Reading edits to a minibinder for a DUF600 family protein

The target is a DUF600 family protein with this sequence: MQKQFEILNDICKIFYENLFKFDKIIYVYKFNPEEDWVGTRMTIFLNEEKIASNFSSEIKDRISNLSQKLHDEMQSHTGGDWRKFTLTINEERKAKTEFIYEIQSCMDEFKN

The starting minibinder has this sequence: NNISLDVHVKESKFDALMRKAEAFQPEYDERTGRDLLLAPKPLPGGIVRILISNDPEPIAAAQ

The two are predicted to dock like this:
């Protein structure tokens, strides 16, 4: 079993354990190690409306730490160095991932 | 259209990131025909929340 899939499952489980019902979850993790920042966004839909997660800082940190671990694991196995990761989970708990390798800016979310 | 991003930085870089975000020059967005606006909001724990929008009223209301 590849470790990256275990890490992805662990991220998804945090969402499942802390959200009783949702239509869609969109989580974004991006970073720039040269400029030493990490950027995150979490959007949760329920009944076609965006809702607040009410996640504690501890839970948010667990998700972001696992996202970095996912990057480090994928880089060690593939040599790839993605800079942005998007996780989308639908109401059937089907997860989709997207990885973007371009160097990121924390101020250009519309420019991509 | 509004997008927010929570940016985690070390304490020593927090003020510099806030100043960089405050100095952001509006950029014309050909897709919508409006300028992109950026508004930083300081949060506890070394976080700068960056709002990016084509609409100045949602930025003011979202803070």
């Amino acid at each position: 079993m590849q470790k990256q899939f275990e890490i992805l499952n662990d991220i998804c489980k945090i969402f499942y354990e802390n959200l009783f019902k949702f239509d869609k979850i969109i989580y974004v993790y991006k970073f720039n190690p040269e400029e030493d920042w990490v950027g995150t966004r979490m959007t949760i839909f329920l009944n076609e409306e965006k809702i607040a997660s009410n996640f504690s800082s501890e839970i948010k940190d667990r998700i972001s730490n696992l996202s970095q671990k996912l990057h480090d694991e994928m880089q060690s196995h593939t040599g790839g160095d993605w800079r942005k990761f998007t996780l989308t989970i639908n109401e059937e708990r089907k997860a989709k991932t997207e990885f973007i390798y371009e160097i990121q800016s924390c101020m250009d979310e519309f420019k991509n | 259209n509004n997008i927010s991003l929570d940016v985690h930085v070390k304490e020593s870089k927090f003020d510099a990131l806030m100043r960089k975000a405050e100095a952001f020059q509006p950029e014309y967005d050909e897709r919508t025909g409006r300028d992109l606006l950026l508004a930083p909001k300081p949060l506890p724990g070394g976080i700068v929340r960056i709002l990016i929008s084509n609409d100045p009223e949602p930025i003011a209301a979202a803070q």

All structures and effects on binding described here come from a prediction model, not from laboratory measurement.

Problem: In the binder's first helix, what does the edit Lys20Arg do?

Solution: It is predicted to diminish binding. Lys20 rests against Met107 in a target helix, whereas the arginine variant has no reliable modelled pose. Arginine keeps the positive charge, so its broader tip may be the difficulty. The starting design remains the parent sequence, the best so far and the basis for the next edit.

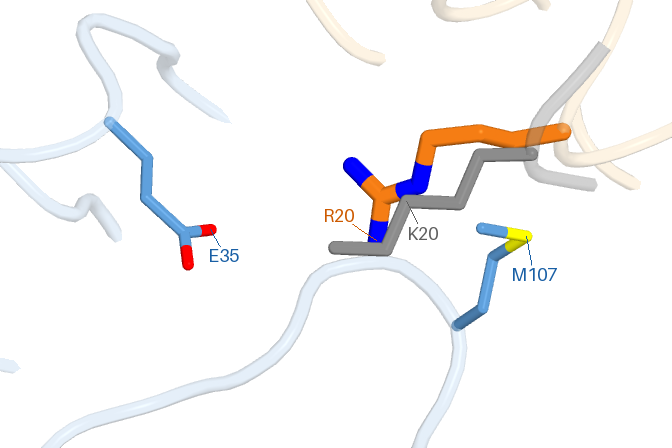
Lys20Arg near target Glu35 and Met107, with the old side chain in gray, the new one in orange and target residues in blue. The close-ups each come from a single predicted structure, whose polar contacts are dashed; some don't hold up in repeat predictions, and the text doesn't count them.

Problem: Farther along that helix, how does Glu27Lys fare?

Solution: Predicted affinity is lower, and the edit is dropped. Glu27 forms a salt bridge with Lys111 in a target loop. The model cannot place the variant with confidence, plausibly because the edit turns an attraction into a meeting of like charges.

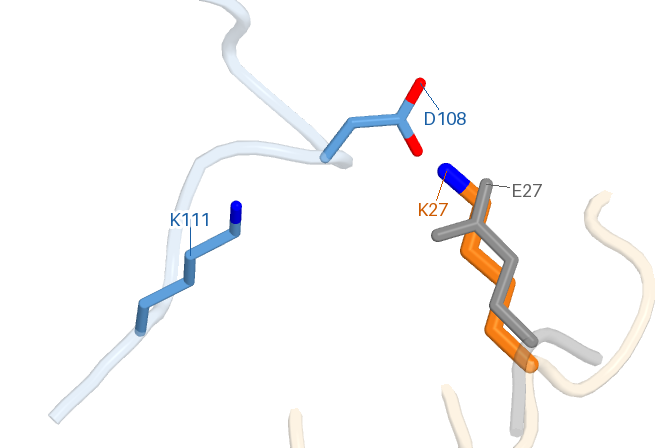
Glu27Lys with target Asp108 and Lys111.

Problem: What follows from pairing Leu17Ile, in the binder's first helix, with Leu38Arg, in its second strand?

Solution: The pair underperforms badly in silico and is discarded. Leu17 only grazes target Cys106 and Met107, while Leu38 lies against Met107. No dependable pose emerges for the variant. Arginine brings charge to a nonpolar contact, and isoleucine suits a helix less well than leucine, so either edit could be responsible.

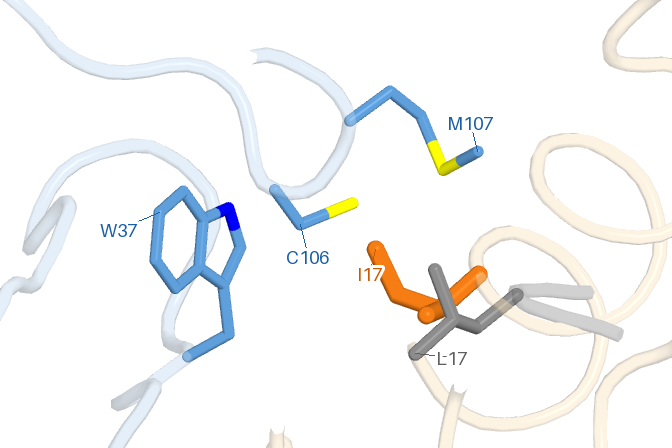
Leu17Ile with target Trp37, Cys106 and Met107.

Problem: Ile3Val and Leu36Lys both fall in binder loops. What is their joint effect?

Solution: The variant is less likely to bind, by the model, so the parent sequence stands. Ile3 nestles against target Arg41, Glu109 and Phe110, and Leu36 also meets Phe110. A shorter valine and a charged lysine could each leave that aromatic ring less well covered, but the new pose is uncertain and the edits are not tested separately.

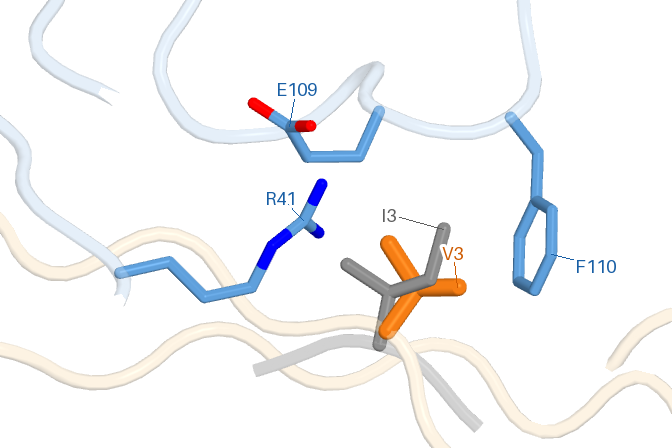
Ile3Val, overlaid on the parent pose, with target Arg41, Glu109 and Phe110.

Problem: What happens with Ile52Val, in the binder's third strand?

Solution: The design is predicted to bind worse, and the edit is set aside. Ile52 sits against Glu109 and Phe110 in the target helix. Valine is one carbon shorter and may not fill the same space, though the variant yields no trustworthy pose to confirm this.

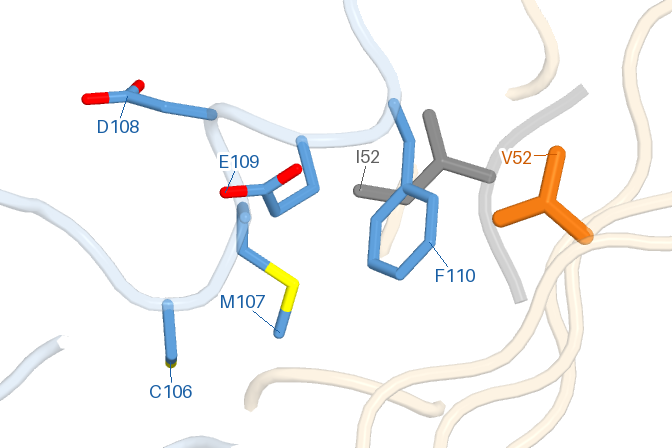
Ile52Val beside the target stretch from Cys106 to Phe110.

Problem: How does Ile52Leu compare with the parent sequence?

Solution: It underperforms in silico, and Ile52 stays. Leucine matches isoleucine in size but branches farther from the backbone, and the complex is again unresolved. Together with the valine result, this suggests that the fit against target Glu109 and Phe110 depends on both length and shape.

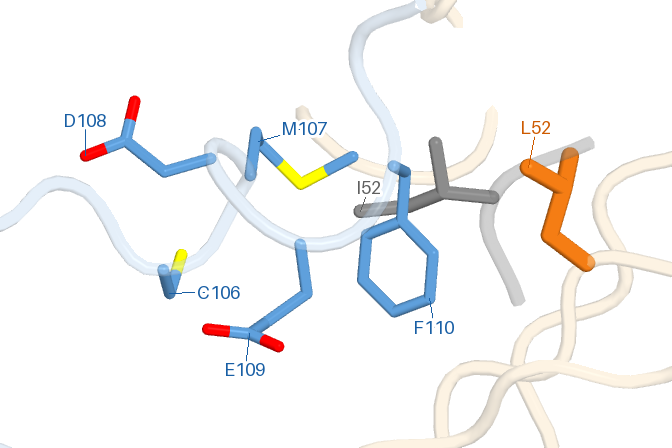
Ile52Leu beside the target stretch from Cys106 to Phe110.

Problem: In the binder's first strand, what does Ser4Thr do?

Solution: It is predicted to boost binding and enters the parent sequence. Serine and threonine alike only brush target Arg41, so the contacts do not explain the gain. Threonine branches at its beta carbon and favors strand conformations, which may steady this strand where it pairs with the target's strand at Val38 and Thr40.

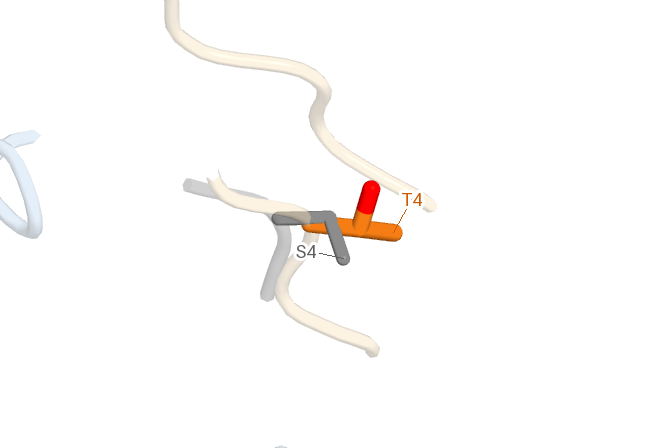
Close-up of Ser4Thr in the binder.

Problem: With Thr4 in place, how does Val9Ile fare in the same strand?

Solution: Predicted affinity is much lower, so Val9 is retained. Valine leans on Trp37 in the target strand, while the isoleucine variant cannot be placed reliably. The extra carbon may be hard to accommodate in this parent sequence, but the contacts give no clear cause for so large a loss.

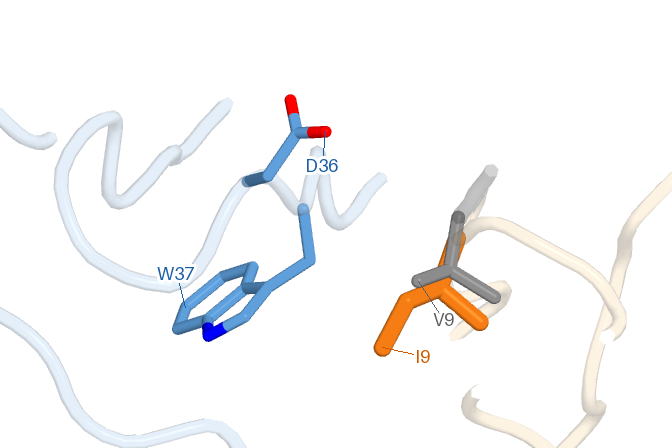
Val9Ile with target Asp36 and Trp37.

Problem: What comes of making Thr4Leu and Leu5Glu together in the binder's first strand?

Solution: The design is predicted to bind far worse, and neither edit is kept. Thr4 hardly meets target Arg41, but Leu5 is tucked among target Lys30, Gly39, Thr40, Cys106 and Glu109. The variant has no convincing pose. Burying a carboxylate near Glu109 is a plausible cause, although losing threonine may also contribute.

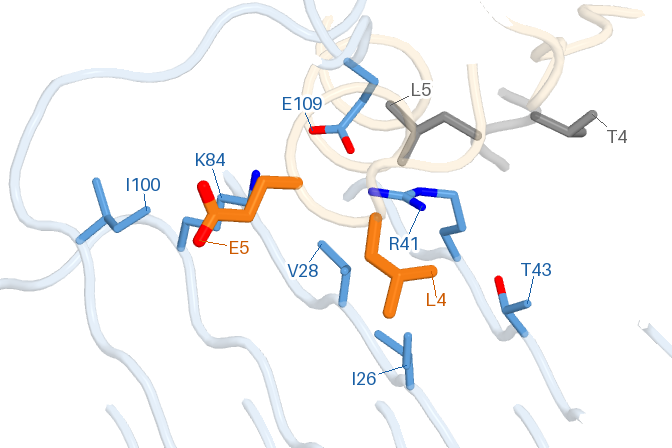
Leu5Glu and Thr4Leu, overlaid on the parent pose, with target residues including Val28, Arg41, Thr43 and Glu109.

Problem: What about Ile3Thr, in the binder's opening loop, combined with Leu5Ile?

Solution: This variant is much less likely to bind, by the model, and is not carried forward. Ile3 covers target Arg41, Glu109 and Phe110, and Leu5 fills the space between the target's strands and helix. Threonine is smaller and more polar than isoleucine, while Leu5Ile shifts a branch in a crowded spot. With the pose in doubt, neither can be singled out.

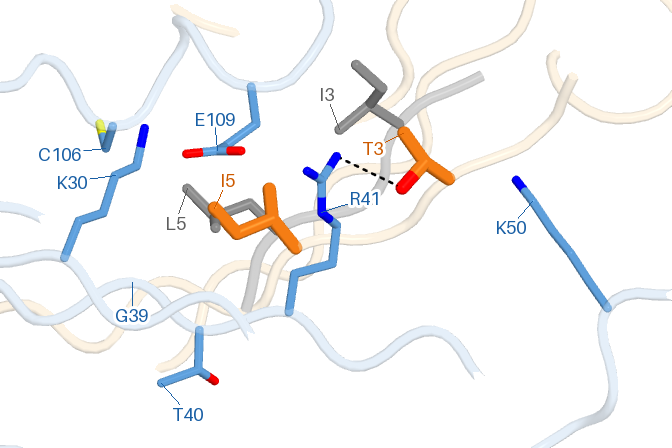
Leu5Ile and Ile3Thr with target residues including Lys30, Thr40, Arg41, Cys106 and Glu109.

Problem: Back in the binder's first helix, what does Lys20Glu do?

Solution: It is predicted to diminish binding sharply, and the parent sequence is unchanged. Lys20 lies along target Met107, and the model finds no firm placement for the glutamate variant. In this parent sequence, a shorter, negative side chain may be poorly positioned between Met107 and the target's acidic Glu35.

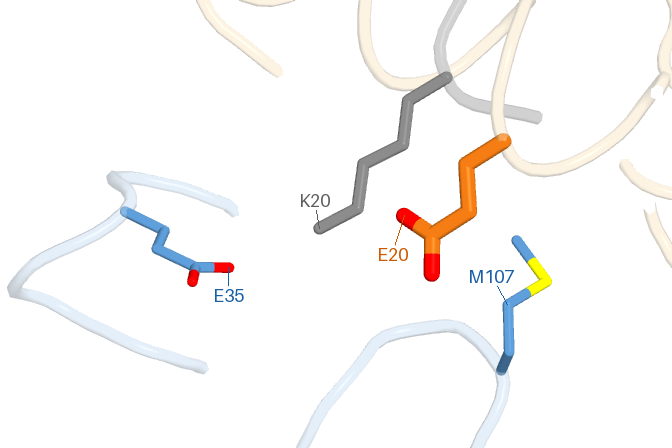
Lys20Glu with target Glu35 and Met107.

Problem: One residue along, how does Ala21Gly fare?

Solution: It outperforms the parent sequence in silico and is adopted. Ala21 skims target Met107, whereas glycine makes no consistent contact with the target. Elsewhere, binder Leu5 reaches target Phe110, Lys10 gains a backbone hydrogen bond with target Asp36, and Lys13 hydrogen bonds to the backbone of target Glu34. Binder Lys20 and Leu38 leave Met107, and binder Arg49 is no longer close to the like-charged target Lys60. Glycine usually destabilizes a helix, but removing the methyl group here may let the binder settle differently and extend its strand pairing.

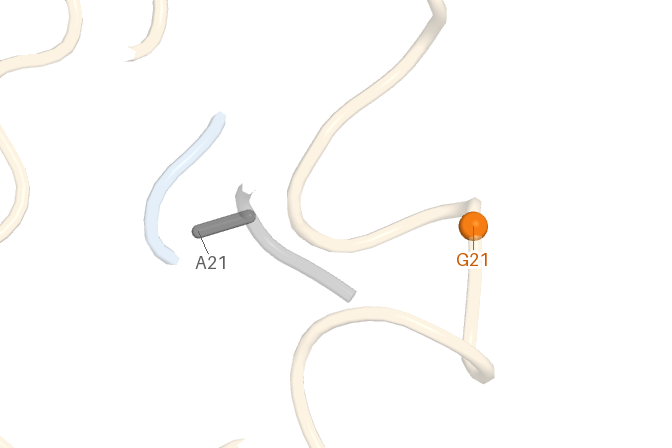
Ala21Gly, with the earlier binder overlaid on the variant's pose.

Problem: Now that Gly21 is present, what does the reversal Thr4Ser do?

Solution: Predicted affinity falls, so Thr4 stays. Either residue makes only glancing contact with target Thr40 and Arg41. The variant even gains a hydrogen bond from binder Arg31 to the backbone of target Glu109, so contacts do not account for the loss. Threonine's advantage in both comparisons is consistent with its preference for strands.

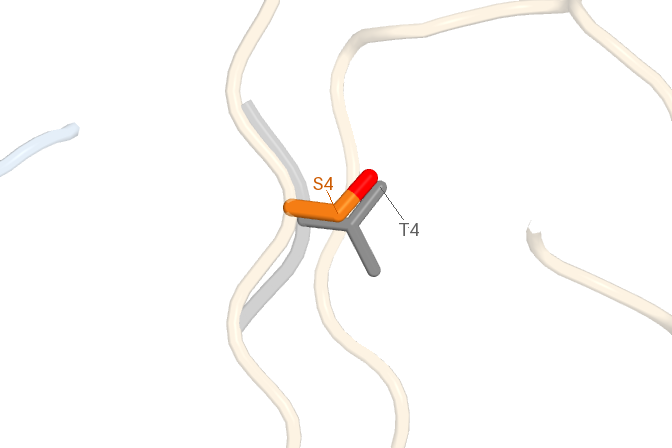
Close-up of Thr4Ser in the binder.

Problem: What happens when Val9Ile and Lys20Glu are made together in the parent sequence carrying Gly21?

Solution: The design is predicted to bind far better, and both edits are kept. Ile9 rests on target Trp37, as valine does. Lys20 forms a salt bridge with target Glu35 in the parent sequence, whereas Glu20 hydrogen bonds to target Ser105 and lies against Met107. Binder Lys13 takes over the bridge to Glu35, and binder Phe24 settles against target Phe110 and Lys111. Binder Leu17 loses contact with Trp37, and Ile52 with Met107.

Each edit alone is strongly unfavorable in the predictions with Ala21. Gly21 may give the helix room to use them, or they may depend on each other. Neither is tried alone with Gly21, so the credit cannot be divided.

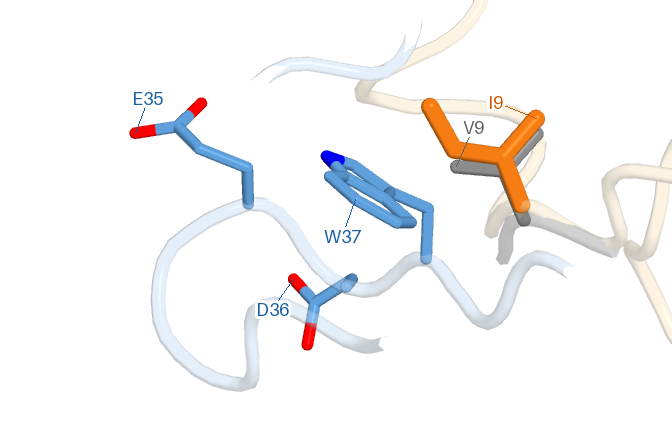
Val9Ile with target Glu35, Asp36 and Trp37.

Problem: What is the effect of Ile52Arg, in the binder's third strand, with Ala62Ser, in its terminal loop?

Solution: The pair underperforms by a wide margin in silico and is rejected. Ile52 presses against target Phe110, while Ala62 is only in faint contact with target Lys60. The variant's pose is unreliable. A long, charged arginine at a nonpolar contact is the likelier cause, given the sensitivity of position 52, but this trial does not isolate it.

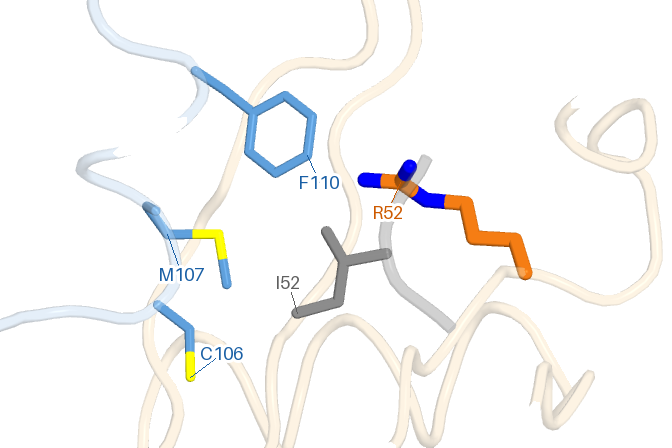
Ile52Arg, overlaid on the parent pose, with target Cys106, Met107 and Phe110.

Problem: With Ile9 and Glu20 in place, how does the reversal Gly21Ala fare?

Solution: Predicted affinity is far lower, so Gly21 remains. Glycine just skirts target Met107, while alanine sits directly against it. Binder Val7 gains contact with target Trp37, and binder Ile50 with target Phe110. However, binder Lys10 loses its backbone hydrogen bond and packing with target Asp36, and the hydrogen bond from Lys13 moves from the backbone of target Glu34 to that of Glu35. The methyl group may act as a wedge that loosens the end of the strand pairing, which fits the earlier result at this position.

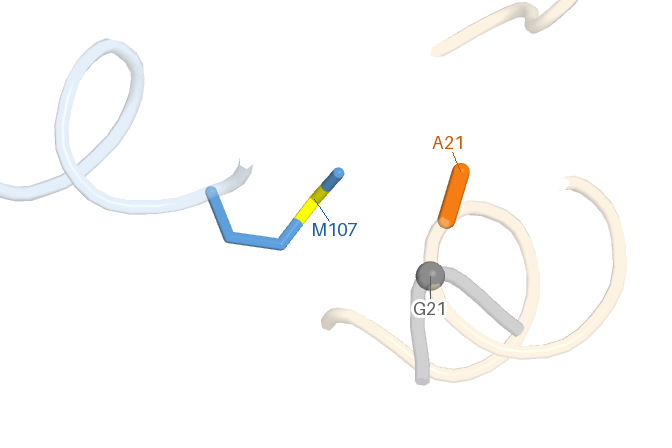
Gly21Ala with target Met107.

The best design overall carries Ser4Thr, Val9Ile, Lys20Glu and Ala21Gly. It has a confidently modelled interface and is predicted to bind far better than the start.

Its sequence is: NNITLDVHIKESKFDALMREGEAFQPEYDERTGRDLLLAPKPLPGGIVRILISNDPEPIAAAQ

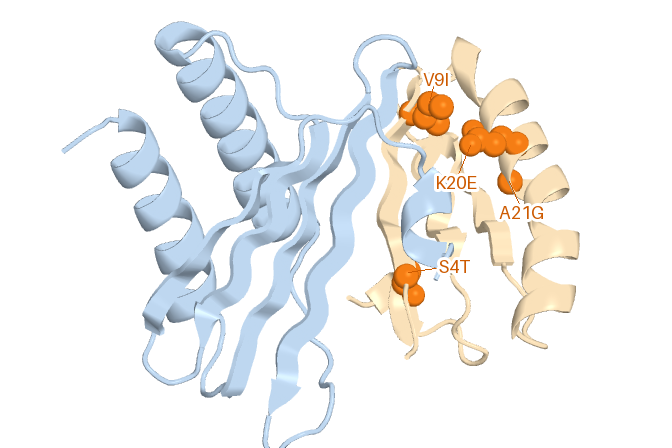
The final complex, with the target in pale blue, the binder in pale orange and side chains that differ from the start as orange spheres.

For this target, the predictions favor a binder strand whose backbone pairs with target Thr40, Val38 and Asp36, here through Asp6, His8 and Lys10. That strand does best with threonine at position 4, leucine at 5 reaching toward target Cys106, and a branched nonpolar residue at 9 against target Trp37. Lysines at binder positions 10 and 13 complement the target's acidic Glu35 and Asp36.

The predictions also favor hydrophobic cover for target Phe110, supplied by binder Ile3, Phe24, Tyr28, Leu36 and Ile52, with isoleucine preferred over valine or leucine at 52. Near target Ser105 and Met107, they favor Gly21, with Glu20 and Ile9 supported only as a pair alongside it. They disfavor alanine at 21, lysine at 27 facing target Lys111, and variants that put charge at the nonpolar binder positions 5, 36, 38 or 52, although that last warning rests on paired edits.